# Mutations in a minibinder against thymidylate kinase

The site on this thymidylate kinase, from the Terrabacteria group, poses a problem of mixed chemistry: nonpolar side chains lie among arginines, glutamates and exposed backbone. A binder must cover the former while accommodating the charges and hydrogen-bonding groups around them. Here a 69-residue minibinder meets that surface with two helices.

Target sequence: MGGLLITFEGPEGCGKTTMARWLAGTLQEKGLRVLLTREPGGTPLGEAIRELLHAHEQAEMVARAEALLFCAARAQLVERVIRPFLMAGGIVISDRYADSTLAYQGYGRGLDLEELRRLNRFATGGLQPDLTFLLDVEVEQGLARRRASGEAWTRLDAMDLAFHQRVREGYLALAAAEPARWVVIDASQPMEAVQAAIRAHLADRLGLRIE

Starting binder: DRERLKRELSQAIQEQEEAKQFVEDLLDKLVNDEDYDEEEDKDRADEYKFDIRHYETNIKDLKEFRDEA

Here is the predicted structure of the unmutated complex.
Amino acid sequence: MGGLLITFEGPEGCGKTTMARWLAGTLQEKGLRVLLTREPGGTPLGEAIRELLHAHEQAEMVARAEALLFCAARAQLVERVIRPFLMAGGIVISDRYADSTLAYQGYGRGLDLEELRRLNRFATGGLQPDLTFLLDVEVEQGLARRRASGEAWTRLDAMDLAFHQRVREGYLALAAAEPARWVVIDASQPMEAVQAAIRAHLADRLGLRIE
Amino acid sequence: DRERLKRELSQAIQEQEEAKQFVEDLLDKLVNDEDYDEEEDKDRADEYKFDIRHYETNIKDLKEFRDEA
Repeated sequence: MGGLLITFEGPEGCGKTTMARWLAGTLQEKGLRVLLTREPGGTPLGEAIRELLHAHEQAEMVARAEALLFCAARAQLVERVIRPFLMAGGIVISDRYADSTLAYQGYGRGLDLEELRRLNRFATGGLQPDLTFLLDVEVEQGLARRRASGEAWTRLDAMDLAFHQRVREGYLALAAAEPARWVVIDASQPMEAVQAAIRAHLADRLGLRIE
Repeated sequence: DRERLKRELSQAIQEQEEAKQFVEDLLDKLVNDEDYDEEEDKDRADEYKFDIRHYETNIKDLKEFRDEA
């Protein structure tokens, strides 16, 4: 049996990174082999692209260039890291994946969704997640959490409230269109409640029981 | 096929090792910058350290899979 690709998605400040790290650690404690990665990143090329995308002093980047950079990082990560680990039977947990491009560059920045879907299929070689957790949170709450976290602001973090609202609505639309693959979790809840919801859905959807 | 999987796992290991080195270099540059501020830069440094540890875990698991293939 092949491995499982599990992805975390959501608007800024939704807790994706914390939950992805928690899940990877919890599964590893159960003796499972888990590769934790994130986009952009996860390869030397991806880490270099991450630095480019997060630079505050770079010239304004057009949405097409932004999407192409994310997809370049994604193509390298999928081909060189994700796919081999899955083929070996491991579990991959990714903090953001192809759906982020649809939410941010599509719904948020207005690029054509069908073209972005074709771009994603090209970049990933058609590799789709087995399960995607959408950690949903109100935009103002998420941005407040981002500011409190001390993480460096990215170009996308600096965009206005209306952009972030379109991103959130885009995620909800993506999840509604594929309910078999997506799970929407109310990320405004306390951490323990979010963790409990993730545990329940892993057991229900994938047969993975964790305490 | 098993031989192809072993090659791909070896490539994945190399990718993780080089990505780890990339982040180690970023951490080194950050903490040795003459403008480094432990209060302002702590979270960035902690993120790099976390990434390095996770690359180490990924490398260990990839090697075990390769040895088993």

All structures and effects on binding are a model's predictions, presumably reasonable but not measured. Each mutant is built on and compared with the template, the best design so far. Residues belong to the binder unless labelled as the target's.

## L9Y

L9, in helix 1, rests against target P84 and A88. The tyrosine mutant is predicted to bind more weakly than the template. Y9 keeps only the A88 contact, and F65 loses target G90, suggesting that the ring fits this nonpolar patch less well than leucine.

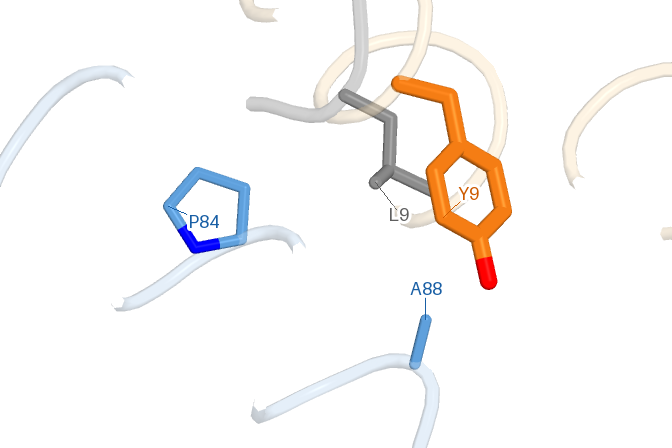
L9Y beside target P84 and A88, with the old side chain gray, the new one orange and target residues blue. Dashes in these pictures mark polar contacts in a single prediction; the text goes by what most predictions agree on, which may be fewer bonds.

## H54Q

H54, in helix 2, lies against target L36. The mutant's predicted affinity is higher, and it becomes the template. Q54 touches the same leucine, so the contacts do not explain the gain.

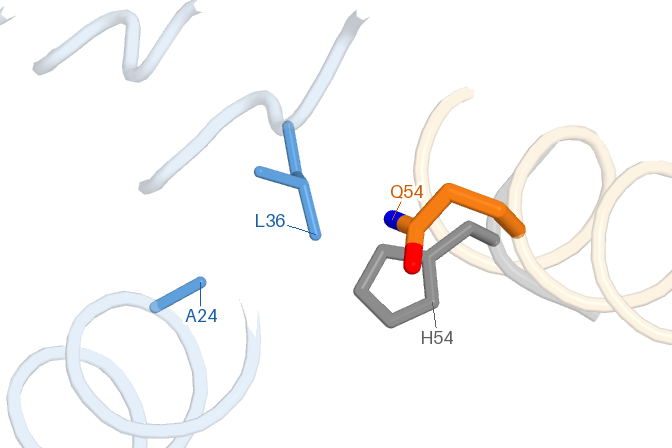
H54Q with target A24 and L36.

## Q16W and F50Q

Q16, in helix 1, hydrogen-bonds to the backbone of target G42, while F50, in helix 2, touches target R21. The pair is predicted to be strongly detrimental to binding. W16 trades the hydrogen bond for contacts with target L35, T37 and V81, and Q50 still touches R21. L5, L9 and L62 each lose a nonpolar contact. The bulky indole may displace the helices, although the two mutations are not separated.

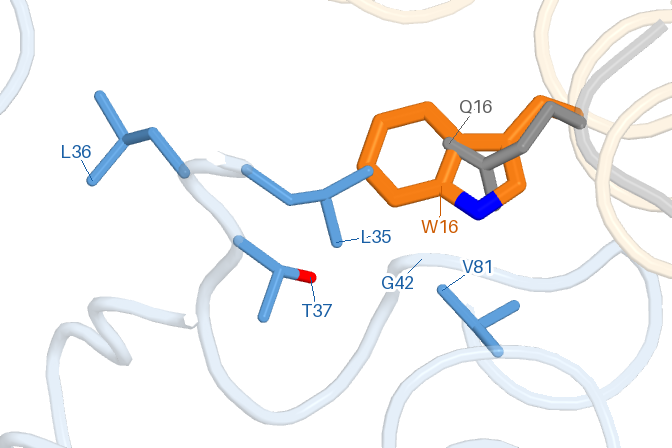
Q16W with target L35, L36, T37, G42 and V81.

## A19M and Y48G

A19, in helix 1, sits against target T43 and P44, and Y48, in helix 2, hydrogen-bonds to target E51. This mutant is expected to bind about as strongly as the template, which is retained. M19 additionally reaches target G42 and E47, while G48 makes no lasting contact. Q16 and E15 also lose hydrogen bonds, so gains and losses may cancel.

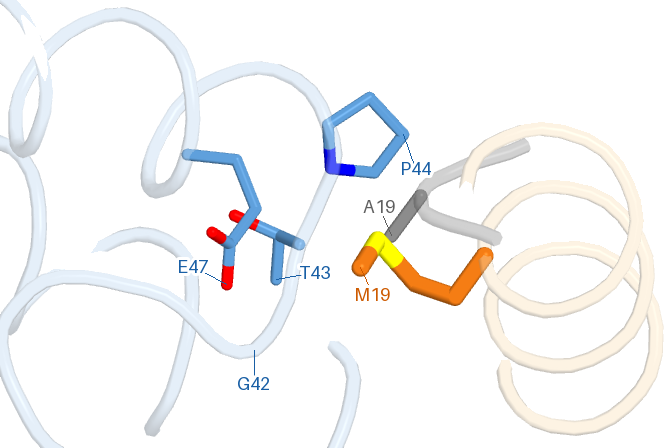
A19M with target G42, T43, P44 and E47.

## D43R

D43, in helix 2, only grazes target S149, G150 and E151. Computed affinity is essentially the same with arginine, and the template stands. R43 hydrogen-bonds to the backbone of target S149, but the salt bridge from binder E47 to target R50 is among the contacts lost, perhaps offsetting it.

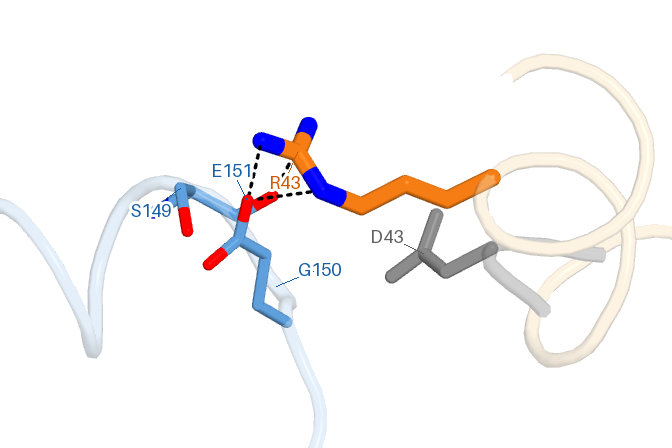
D43R with target S149, G150 and E151.

## E15Q and D61F

E15, in helix 1, touches target T43, P44 and V81, hydrogen-bonds to Q76 and forms a salt bridge with R80. D61, in helix 2, hydrogen-bonds to target Q28 and touches F85. Together the mutations are predicted to benefit binding, and both enter the template.

Q15 gives up the salt bridge and the V81 contact but keeps the hydrogen bond. F61 spreads across target Q28, R33, V34 and F85, while binder E47 switches from target R50 to R21. Replacing a carboxylate with a ring plausibly suits the nonpolar surface around target F85, but neither mutation is tested alone.

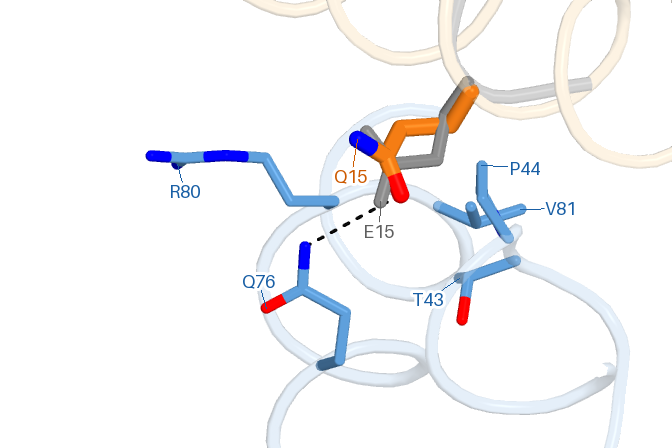
E15Q with target T43, P44, Q76, R80 and V81.

## A19T and F65S

A19 adjoins target T43 and P44, and F65, in helix 2, covers target R33, F85, A88 and G90. The modelled mutant binds more weakly than the template. T19 gains target G42 and E47 but loses P44, and S65 retains only a hydrogen bond to R33. Either the loss of aromatic cover or crowding at position 19 could be responsible.

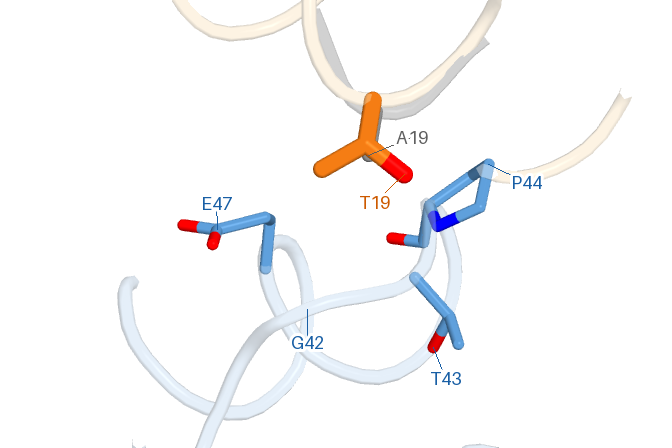
A19T with target G42, T43, P44 and E47.

## E8L and E18L

These helix 1 glutamates touch target P84 and P44, respectively. Predicted affinity is about unchanged, so neither leucine is kept. Both preserve their proline contacts, and L8 adds target M87. Extra hydrophobicity here seems to offer little.

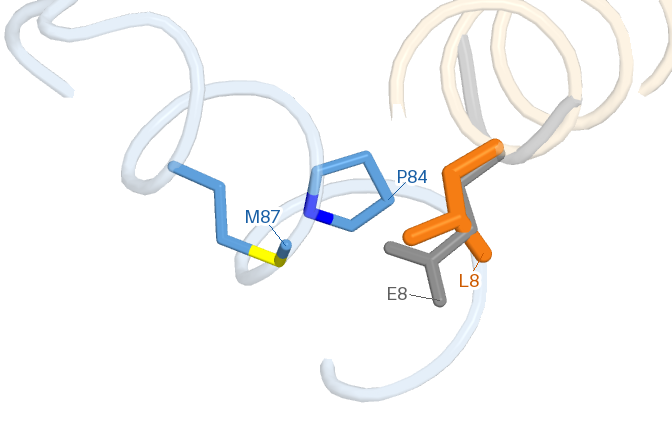
E8L with target P84 and M87.

## A19I

Isoleucine alone replaces the alanine beside target T43 and P44. The mutation is predicted to be detrimental to binding. I19 adds target G42 and E47, but F22 loses target A48 and E51, and V23 loses target E47. Isoleucine, like threonine, branches close to the backbone and may push the helix away, whereas the flexible methionine tried with Y48G could adapt.

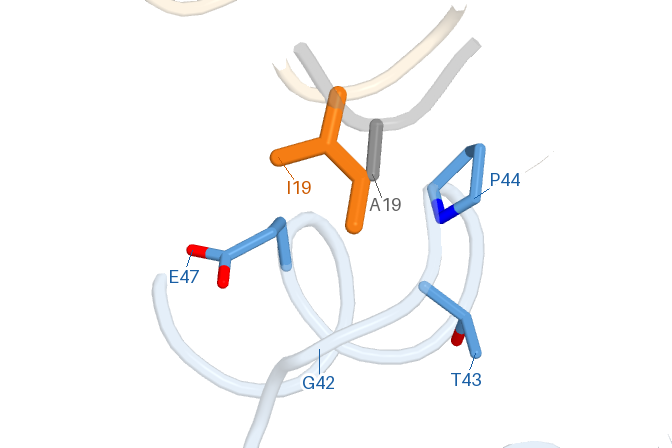
A19I with target G42, T43, P44 and E47.

## F50L

F50 now contacts target R21 and L36. The leucine mutant is expected to bind about as well as the template, which is kept. L50 touches only R21, and D51 gains a salt bridge to that arginine. An aromatic ring appears dispensable here.

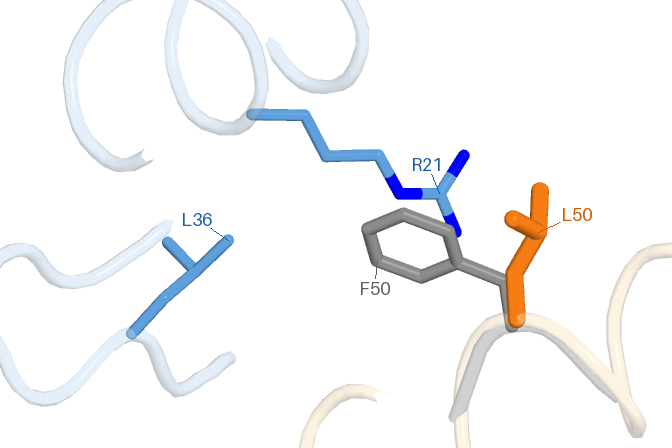
F50L with target R21 and L36.

## E18I and Q54M

E18 touches target P44, and Q54 touches target L36. Modelled affinity matches the template's, and neither mutation is adopted. I18 keeps the proline contact, while M54 reaches target R38 as well as L36. With methionine apparently serving as well as glutamine, the earlier gain probably does not depend on the amide.

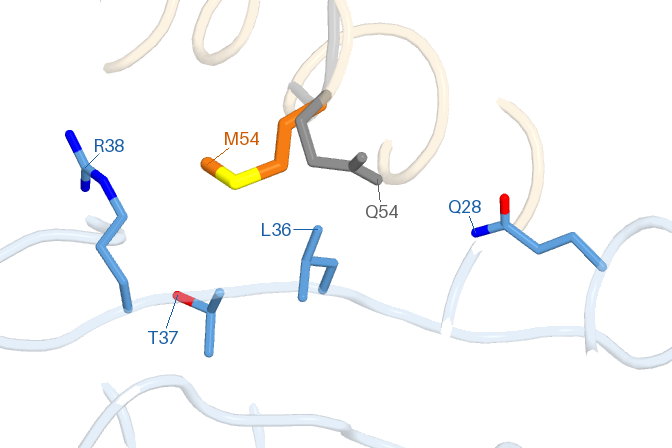
Q54M with target Q28, L36, T37 and R38.

## L9E

Glutamate replaces the leucine lying against target P84 and A88. The predicted effect on binding is strongly detrimental. E9 forms a salt bridge with target R33 and touches F85, but leaves both original partners, and Q15 loses target T43 and P44. The ion pair seemingly cannot compensate for putting a charge in place of a well-fitted nonpolar group.

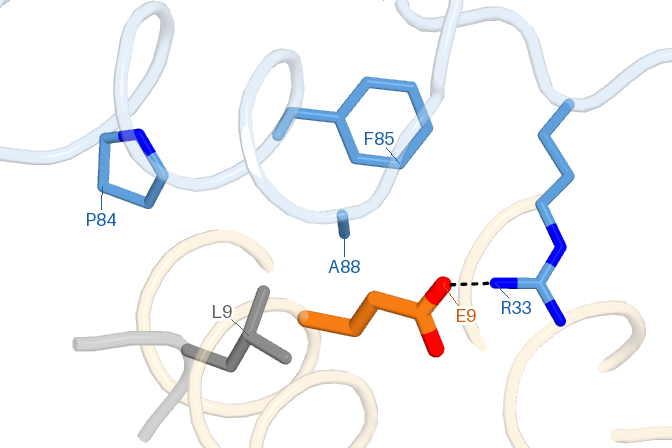
L9E with target R33, P84, F85 and A88.

## Q15L

Q15 touches target T43, P44 and R80 and hydrogen-bonds to Q76. This mutant is computed to bind about as strongly as the template and is not carried forward. L15 retains only P44 and R80, suggesting that the hydrogen bond is replaceable.

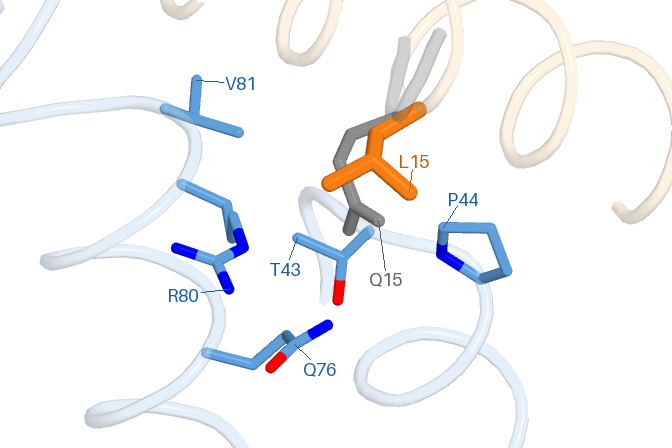
Q15L with target T43, P44, Q76, R80 and V81.

## Q16G

Glycine removes the side chain of Q16, the partner of the target G42 backbone. Predicted affinity stays about the same, as does the template. G16 has no persistent contact, while Q11 gains a hydrogen bond to target R80. The large decline with Q16W and F50Q is therefore unlikely to stem simply from the lost G42 hydrogen bond.

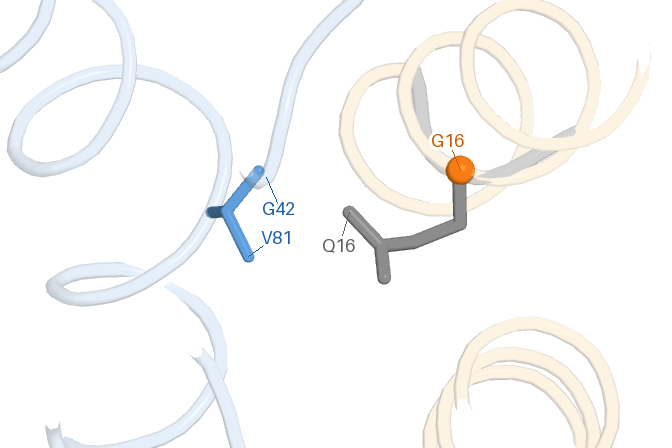
Q16G with target G42 and V81.

## E34P and F61Y

E34, in the loop between the helices, has no regular partner on the target, and F61 covers target Q28, R33, V34 and F85. The pair is predicted to be neutral for binding and is not retained. P34 remains clear of the interface, and Y61 keeps the same partners, suggesting that either ring can serve.

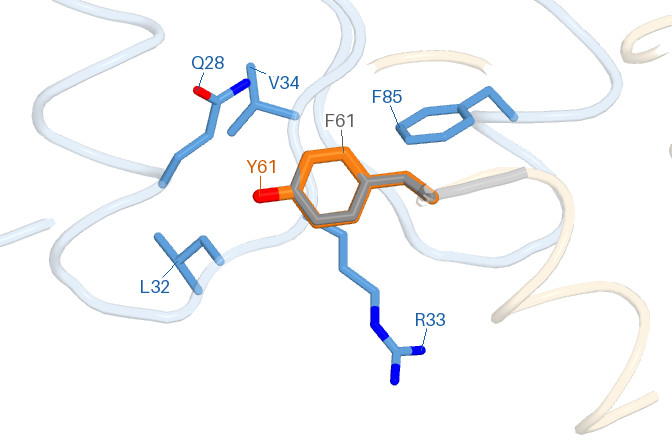
F61Y with target Q28, L32, R33, V34 and F85.

## A12S

A12, in helix 1, lightly brushes target R80, V81 and P84. The serine mutant is expected to bind on a par with the template, which remains in place. S12 hydrogen-bonds to the backbone of target R80, but the bond may only repay the cost of taking a hydroxyl out of water.

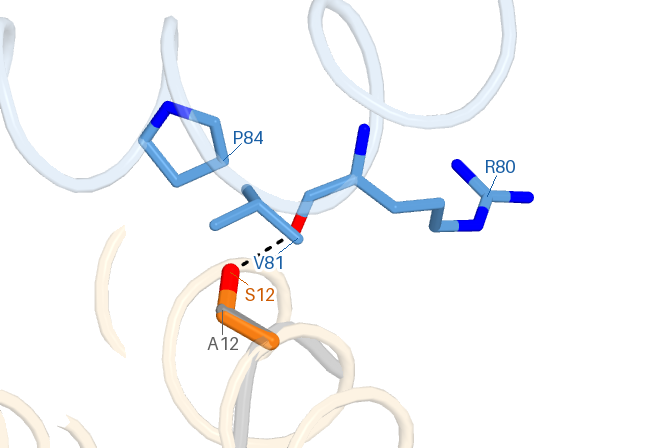
A12S with target R80, V81 and P84.

## R44E

R44, in helix 2, makes no sustained contact with the target. Computed affinity is about the same after the charge reversal, which is not adopted. E44 also lacks a partner, probably explaining the indifference.

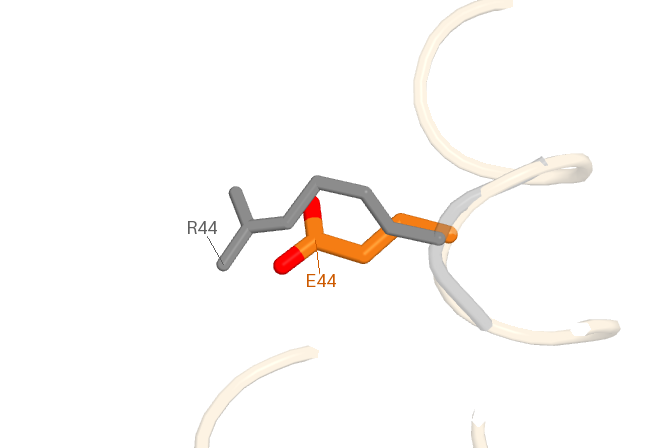
R44E, with no target residue near enough to be drawn.

## F50Y and Y55F

F50 touches target R21 and L36. Y55, also in helix 2, lies against target G42 and hydrogen-bonds to its backbone and to target E47. The exchange is predicted to be neutral for binding, leaving the template unchanged. Y50 keeps only R21, and F55 still touches G42 without either hydrogen bond, so the hydroxyl at position 55 seems inessential.

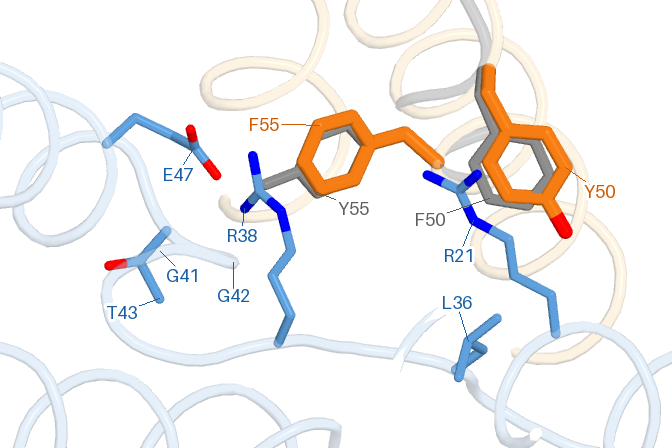
Y55F and F50Y with target R21, L36, R38, G41, G42, T43 and E47.

## The final design and what the target wants

The best design carries H54Q, E15Q and D61F. It is predicted to bind far better than the starting binder, and its interface is modelled with confidence.

Final binder: DRERLKRELSQAIQQQEEAKQFVEDLLDKLVNDEDYDEEEDKDRADEYKFDIRQYETNIKFLKEFRDEA

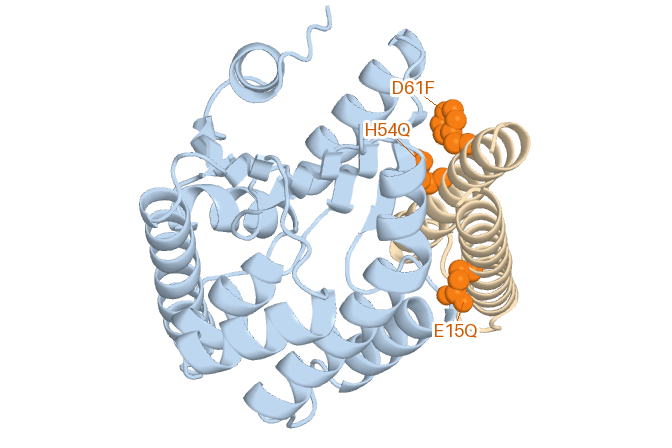
The final complex, with the target pale blue, the binder pale orange and side chains that differ from the start as orange spheres.

The predictions favor nonpolar cover around target P84, F85 and A88. Leucine suits position 9, and the aromatic rings at 61 and 65 lie nearby, although evidence for those two comes from paired mutations. Against target T43 and P44, alanine suffices at position 19, and neutral glutamine or leucine serves at 15. Beside target L36, glutamine is preferred to histidine at 54, with methionine apparently tolerated.

The final model also places F22, V23 and L26 along the helix bearing target E47 and E51. Binder E47 pairs with target R21, D51 with target R38, and E64 and E68 with target R33. None of these binder positions is mutated, so their contributions are untested.

The changes to avoid are glutamate or tyrosine at 9, β-branching at 19 and, less certainly, great bulk at 16 or loss of the ring at 65. Added hydrogen bonds at 12 and 43 and extra hydrophobicity at 8 and 18 bring no predicted gain. A new contact is a poor guide by itself, since the mutants with weaker predicted binding all make new contacts while losing others along the helices.